Recognition of an L7Ae-family protein by an antibody Fv

The target is a protein of the ribosomal L7Ae/L30e/S12e/Gadd45 family from Nitrososphaerota.

Target sequence: MSKLLAKTLKDAVREKRLVTGARQVMNTAGDSSLVVLSDPNNVALSHKTSESAEKAKVPVMRYGGTSVALGKLCGLQFRVSALAIMGVDDSMVQSIIKENE

Starting Fv: VH: QVQLQESGPGLVAPSQSLSITCTVSGFSLTDYAVNWVRQPPGKGLEWLGMILVDGTTNYNSALKSRLSISKDNSKSQVFLKMNSLHTDDTARYYCARGVMPKFKYWGQGTTLTVSS VL: DIVLTQSPASLSASVGETVTITCRASGNIDKLLAWYQQKQGKSPQLLVYYASKLADGVPSRFSGSGSGTQYSLKINSLQPEDFGSYYCQHGDLTSTTFGGGTKLEIK

Structure prediction before any mutation:
């Protein structure tokens, strides 16, 4: 079930706290609350993006669906292979991660 | 511990150029963006520009023609260069880490006086 | 370009009072707003980010609120160490701007 993730993404989009795209995620990962990756077939992108977040001790979560599904979950008209969410409390981040397991 | 420290010339003549260095420790410039902010004596804060992790720079539109920001990741240094100085550029210059409305770590600032 | 207007420009208050400082944006900034405290001779310190989230180590007597174009910083039970200047800030990935500041003097 991804209800916490969906709500968190919806709120972040509305409040302009969502960053999408590999380059923008890399530029902001250290200052973010959670990084979400959706493209298991792009190992290079996944590895590079997660490296910055891990060095900054920012949680990285793999979304189980496709990049099209993640884009749709955000209410966007394009696929999302990587995103960063800003301004989410640590306890909520942990709840989202547990929900997605 | 995260630290930022500015260093610069202190006093510069009008029409000359300024170069200020921000030396960072406790984090890598490959992971975080850095901003430059100035404060004239007795006045408010003015954002000058930023350099992102990937080296992309963004500048205050009013000052863009005179500003250049660069960095050296291996030396943990960010550089501010400003050309064509005038007395209105007299201020305390800060570097600060962050993006969007969240500049959590600031240097102590360094004072620049532009005077004949 | 977003312009932030703070009010008042200065105020005096006694210890124990509650004060409110406002920041008005020239357009909708979607809660992308922070508040900073600057004590005389010191660097700014982050108090509030994303309009209402309290930075680590900031006393709970500080609170931020607002949406759209109108934002406020509230200080309950003012303490002597709260004197100084306060700045609001709006920013995104490409630019940032600060309000003109509010000087708070403690009697």
């Amino acid at each position: 079930m991804s209800k916490l993730l969906a709500k968190t993404l919806k709120d972040a989009v509305r409040e302009k706290r969502l960053v999408t795209g590999a380059r923008q995620v890399m530029n902001t990962a250290g200052d973010s609350s959670l990084v979400v990756l959706s493209d298991p077939n792009n190992v290079a992108l996944s590895h590079k993006t997660s490296e910055s977040a891990e060095k900054a001790k920012v949680p990285v979560m793999r979304y189980g669906g496709t990049s099209v599904a993640l884009g749709k979950l955000c209410g966007l008209q394009f696929r999302v292979s990587a995103l960063a969410i800003m301004g989410v409390d640590d306890s909520m981040v942990q709840s989202i991660i547990k929900e997605n397991e | 511990q995260v630290q930022l420290q500015e260093s610069g010339p202190g006093l510069v003549a009008p029409s000359q150029s300024l170069s200020i260095t921000c030396t960072v420790s406790g984090f890598s410039l490959t992971d975080y963006a850095v901003n430059w902010v100035r404060q004239p004596p007795g006045k408010g804060l003015e954002w000058l520009g930023m350099i992102l992790v990937d080296g992309t720079t963004n500048y205050n539109s009013a000052l863009k023609s005179r500003l250049s920001i660069s960095k050296d990741n291996s030396k943990s240094q960010v550089f501010l260069k400003m050309n064509s100085l005038h007395t209105d550029d007299t201020a305390r210059y800060y570097c600060a880490r962050g993006v969007m409305p969240k500049f959590k770590y600031w240097g102590q600032g360094t004072t620049l006086t532009v005077s004949s | 370009d977003i312009v932030l207007t703070q009010s008042p420009a200065s105020l005096s208050a006694s210890v124990g009072e509650t004060v409110t400082i406002t920041c008005r944006a020239s357009g909708n900034i979607d809660k992308l707003l922070a508040w900073y405290q600057q004590k005389q001779g010191k660097s700014p310190q982050l108090l509030v980010y994303y309009a209402s989230k309290l930075a680590d180590g900031v006393p709970s007597r500080f609170s931020g609120s607002g949406s759209g174009t109108q934002y406020s910083l509230k200080i309950n039970s003012l303490q002597p160490e709260d004197f100084g200047s306060y700045y609001c800030q709006h920013g995104d990935l490409t630019s940032t701007t600060f309000g003109g500041g509010t000087k708070l003097e403690i009697k």

The site centres on the helical stretch from R23 to D31. To one side lie E15, K16, R17, the strand residue V19 and the loop residues M86 and G87; to the other, a helix bearing K48, S52, K55 and A56.

Binder residues carry H: or L: for the heavy or light chain, each numbered sequentially, and unprefixed residues are the target's. All structures and effects on binding are computed, not measured. Each round mutates the parent sequence, the best design up to that point.

1. The mutations are T to D at position H:56 and Y to W at position L:50. The threonine, in CDR-H2, grazes R23; the tyrosine, in CDR-L2, rests on R17, M86 and G87. The prediction is a regression from the parent sequence. H:D56 finds no lasting partner, while L:W50 keeps M86 and G87 but trades R17 for D31 and S32. The larger ring may sit less well, though either mutation could be responsible.

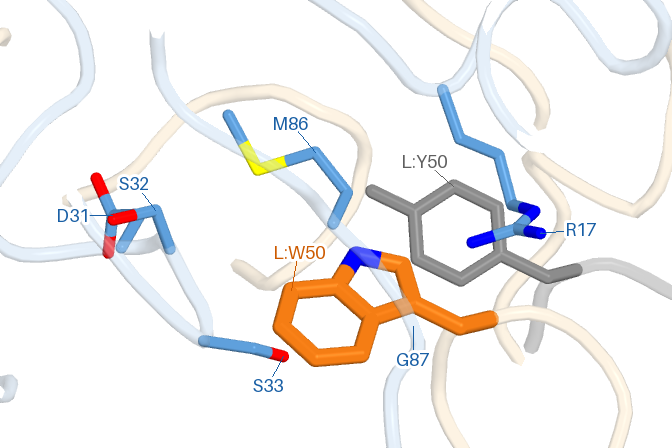
Y to W at L:50 near R17, D31, M86 and G87, with the old side chain gray, the new one orange and target residues blue. Throughout, dashed lines are the polar contacts of just the one model drawn; the text counts only contacts that most of the models share.

2. L to A at position L:93 shortens a CDR-L3 side chain that lies against V19, Q24 and T28. The variant shows greatly reduced predicted binding. Alanine makes no stable contact, suggesting that this patch needs a nonpolar group long enough to reach it.

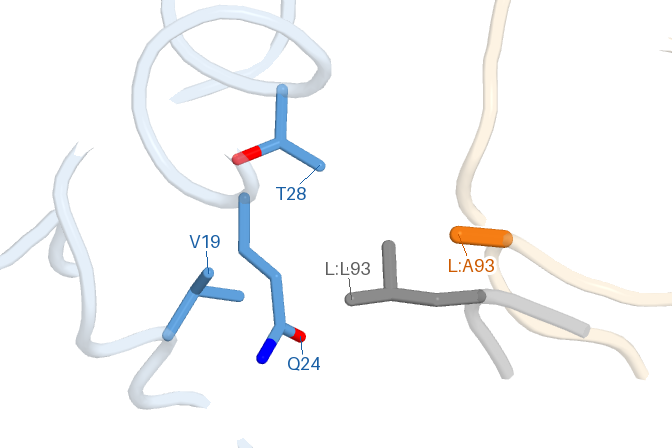
L to A at L:93, with V19, Q24 and T28.

3. V to G at position H:99 removes the CDR-H3 side chain that rests on D31. With glycine, the binder is predicted to hold the target far less firmly. No reliable binding arrangement emerges. Valine probably both fills space and restrains the loop, and glycine does neither.

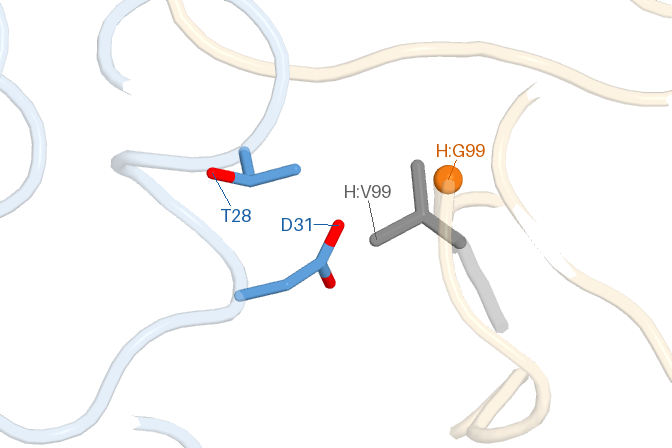
V to G at H:99, with T28 and D31.

4. Y to L at position H:32 accompanies L to F at position L:93. The CDR-H1 tyrosine covers G30, D31 and A56, and the leucine meets V19, Q24 and T28. The computed result is a large regression. H:L32 retains only G30, and L:F93 loses V19. Both residues remain hydrophobic, so shape may be the difficulty, but their effects cannot be separated.

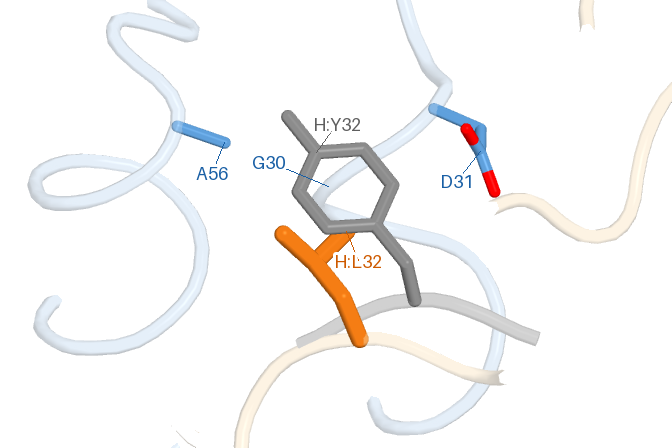
Y to L at H:32, with G30, D31 and A56.

5. CDR-H2 receives L to H at position H:52 and D to E at position H:54. Both original residues touch N27, and the aspartate also hydrogen-bonds to it and forms a salt bridge with R23. This variant shows much weaker predicted binding. The complex has no dependable geometry. Glutamate preserves the charge but may overshoot its partners, or histidine may be too polar for its place.

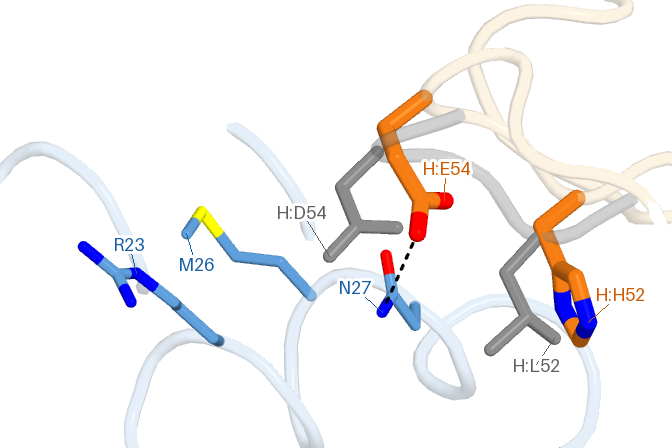
D to E at H:54 and L to H at H:52, with R23, M26 and N27.

6. L to D at position L:93 replaces the leucine on V19, Q24 and T28 with an acid. The binder is expected to hold the target far less firmly. Its placement becomes uncertain, plausibly because a carboxylate is costly to strip of water beside V19.

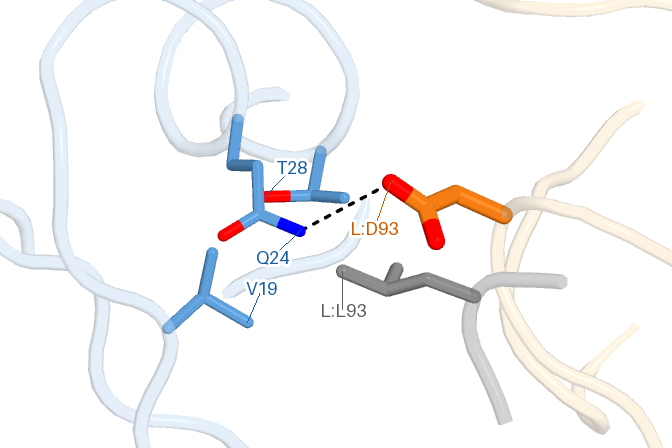
L to D at L:93, with V19, Q24 and T28.

7. V to P at position H:53 alters a CDR-H2 residue that touches N27 and makes a backbone hydrogen bond to it. The prediction is an improvement, and the variant becomes the parent sequence. Proline still lies against N27, but the hydrogen bond goes, as do the H:Y32 contact with A56 and the L:L93 contact with T28. The contacts do not explain the gain; the ring may fix the loop in a useful shape.

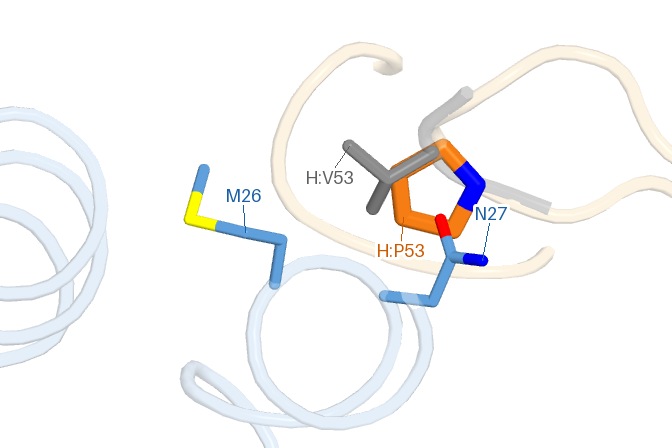
V to P at H:53, with M26 and N27.

8. CDR-H3 takes G to H at position H:98 and V to W at position H:99. The glycine only brushes D31, while the valine sits against it. The variant shows sharply reduced predicted binding. No credible complex forms, perhaps because there is too little room for one or both rings.

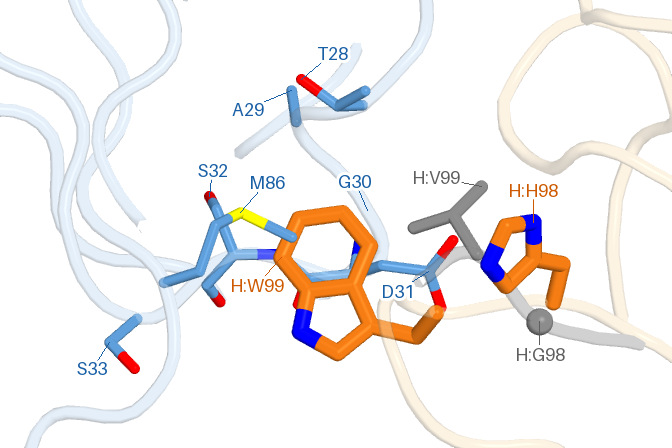
G to H at H:98 and V to W at H:99, overlaid on the parent's pose near T28, G30, D31 and M86.

9. Y to E at position L:50 exchanges the ring on R17, M86 and G87 for an acid. The modelled binder holds the target much less firmly. It settles in no reliable position. Although glutamate could in principle pair with R17, broad aromatic contact seems to matter more.

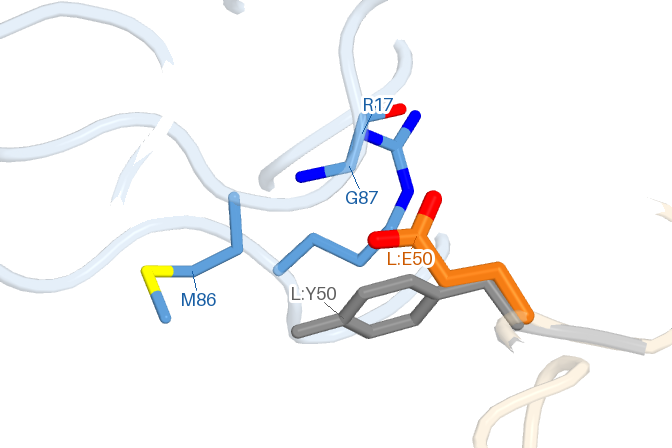
Y to E at L:50, overlaid on the parent's pose with R17, M86 and G87.

10. P to I at position H:53 joins D to R at position H:54. The proline touches N27, and the aspartate bonds to N27 and R23. The computed result is a large regression. The docking is unresolved. Repulsion between the new arginine and R23 is a likely cause, though losing proline may contribute.

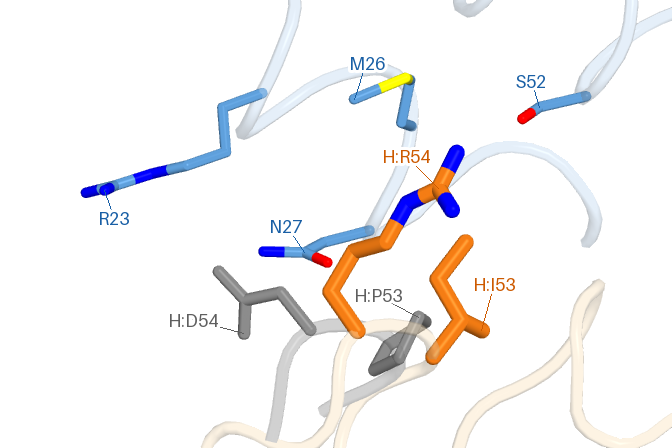
D to R at H:54 and P to I at H:53, with R23, M26, N27 and S52.

11. G to Y at position H:98 is combined with Y to Q at position L:50. The glycine lies at the edge of D31, and the tyrosine spans R17, M86 and G87. The variant shows far weaker predicted binding. No trustworthy arrangement appears. Crowding in CDR-H3, loss of the light-chain ring, or both could account for this.

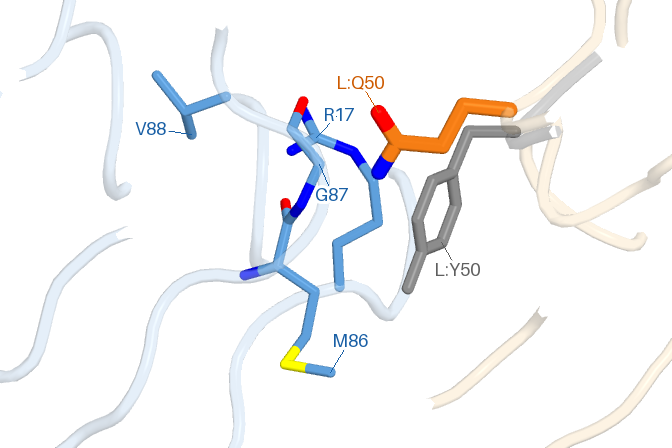
Y to Q at L:50, overlaid on the parent's pose with R17, M86, G87 and V88.

12. Y to Q at position H:32 replaces the ring over G30 and D31. With glutamine, the binder is predicted to hold the target far less firmly. H:Q32 touches G30 and hydrogen-bonds to its backbone but leaves D31, and H:M100 loses M86. The hydrogen bond appears a poor substitute for a flat ring.

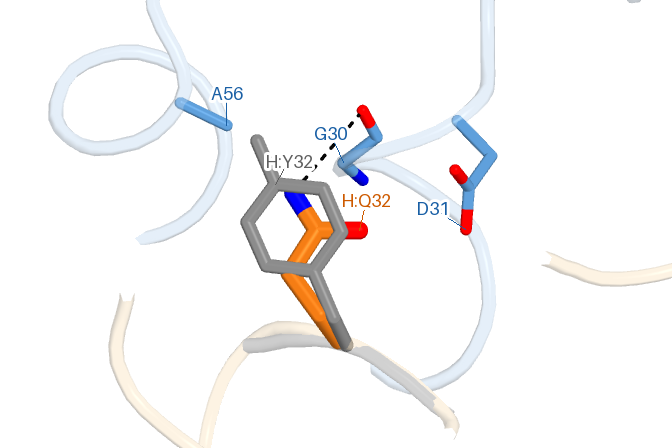
Y to Q at H:32, with G30, D31 and A56.

13. The mutations are D to G at position L:30 and S to N at position L:52. The CDR-L1 aspartate touches E15 and K16, forming a salt bridge with the latter; the CDR-L2 serine has no regular partner. The prediction is an improvement, and both pass into the parent sequence. L:G30 only skims the target and L:N52 stays free, while L:K31 swaps its salt bridge with E15 for a hydrogen bond between backbones. Glycine may let the loop settle or relieve repulsion from E15, but neither mutation is tested alone.

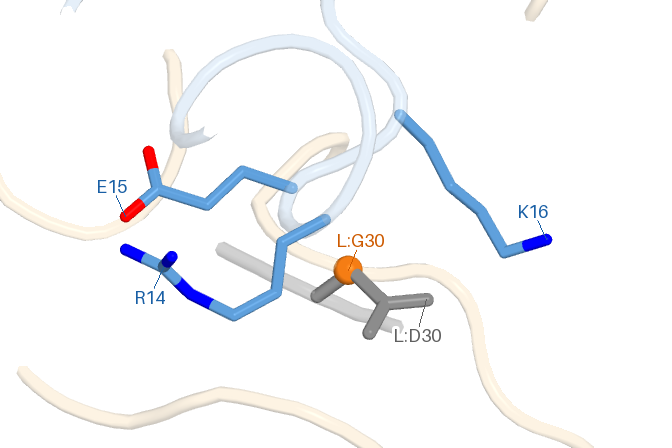
D to G at L:30, with R14, E15 and K16.

14. L to W at position H:52 accompanies K to P at position L:53. The leucine touches N27; the CDR-L2 lysine touches G87 and now pairs with D89. The variant shows improved predicted binding and becomes the parent sequence. H:W52 covers both N27 and T28, whereas L:P53 makes no lasting contact. In CDR-H1, H:T30 shifts its hydrogen bonding from K55 to K48, and H:D31 gains a salt bridge with K48. The wider ring plausibly helps, though proline may share the credit.

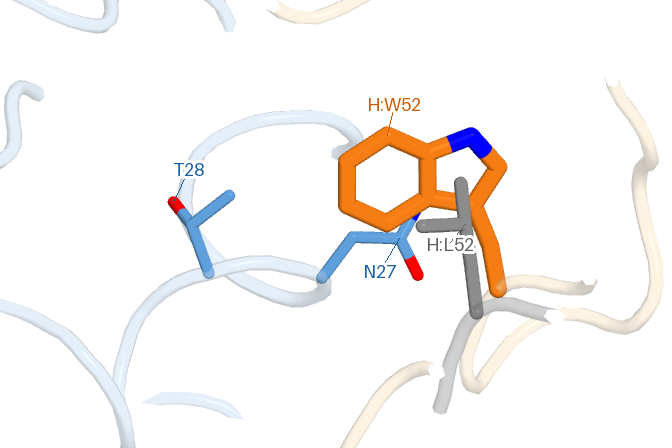
L to W at H:52, with N27 and T28.

15. Y to R at position H:32 joins N to S at position L:28. The tyrosine covers G30 and D31, and the CDR-L1 asparagine grazes K16. The binder is expected to hold the target much less firmly. H:R32 hydrogen-bonds to the G30 backbone and forms a salt bridge with D31, and L:S28 gains a backbone hydrogen bond to K16, but the bonds to K48 vanish. The new polar contacts apparently cannot repay these losses, whichever mutation causes them.

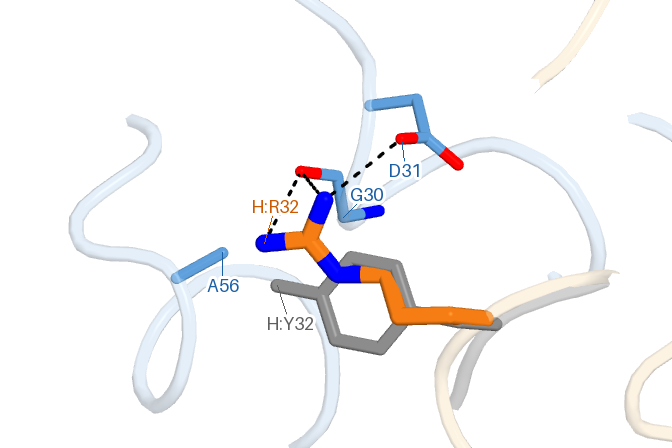
Y to R at H:32, with G30, D31 and A56.

16. Y to S at position H:32 puts a small hydroxyl side chain in place of the ring on G30 and D31. The computed result is a regression. Serine has no stable contact, and the bonds to K48 again disappear, suggesting that tyrosine also helps position CDR-H1. The contacts do not explain why the penalty is milder than in the other rounds at this position.

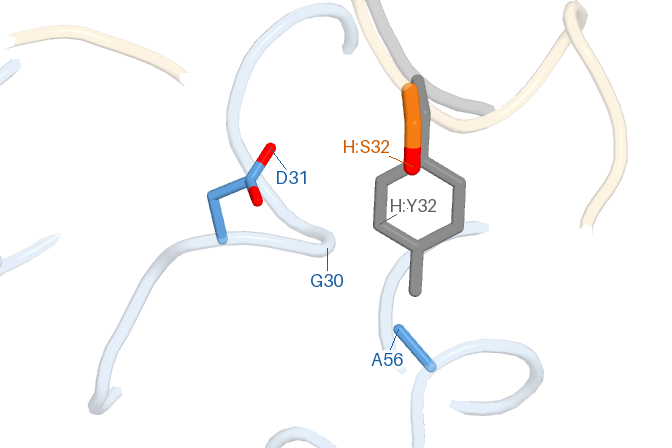
Y to S at H:32, with G30, D31 and A56.

The best design is that of round 14, predicted to bind far better than the starting Fv, with a confidently modelled interface. It carries H:W52, H:P53, L:G30, L:N52 and L:P53.

Final Fv: VH: QVQLQESGPGLVAPSQSLSITCTVSGFSLTDYAVNWVRQPPGKGLEWLGMIWPDGTTNYNSALKSRLSISKDNSKSQVFLKMNSLHTDDTARYYCARGVMPKFKYWGQGTTLTVSS VL: DIVLTQSPASLSASVGETVTITCRASGNIGKLLAWYQQKQGKSPQLLVYYANPLADGVPSRFSGSGSGTQYSLKINSLQPEDFGSYYCQHGDLTSTTFGGGTKLEIK

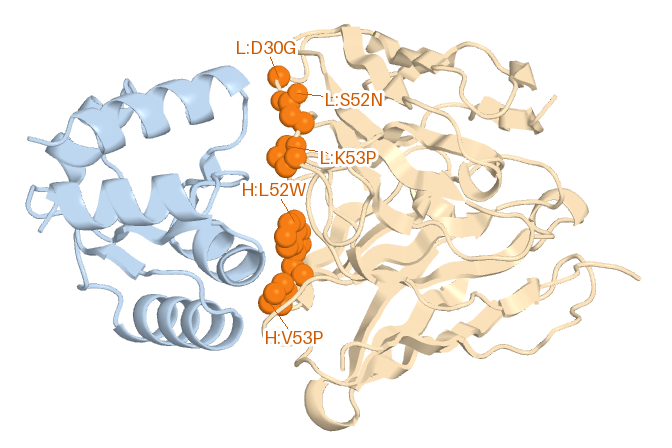
The final complex, with the target pale blue, the binder pale orange and side chains that differ from the start as orange spheres.

The predictions favor close-fitting nonpolar and aromatic groups across this site: tyrosine at H:32 over G30 and D31, valine at H:99 against D31, leucine at L:93 on V19 and Q24, and tyrosine at L:50 across R17, M86 and G87. Beside N27 they favor proline at H:53 and, on the evidence of a paired mutation, tryptophan at H:52. The best model also keeps a short acid at H:54 for R23 and N27, and uses H:T30 and H:D31 to engage the helix bearing K48.

The predictions disfavor trimming the main packing residues or making them polar, even where a new hydrogen bond or salt bridge results. Bulk at H:98 and a longer or positive side chain at H:54 also look unwise, although these appear only in combinations. The light-chain salt bridges to E15, K16 and D89 seem dispensable, so this target appears to reward fit and loop shape more than the accumulation of charge pairs.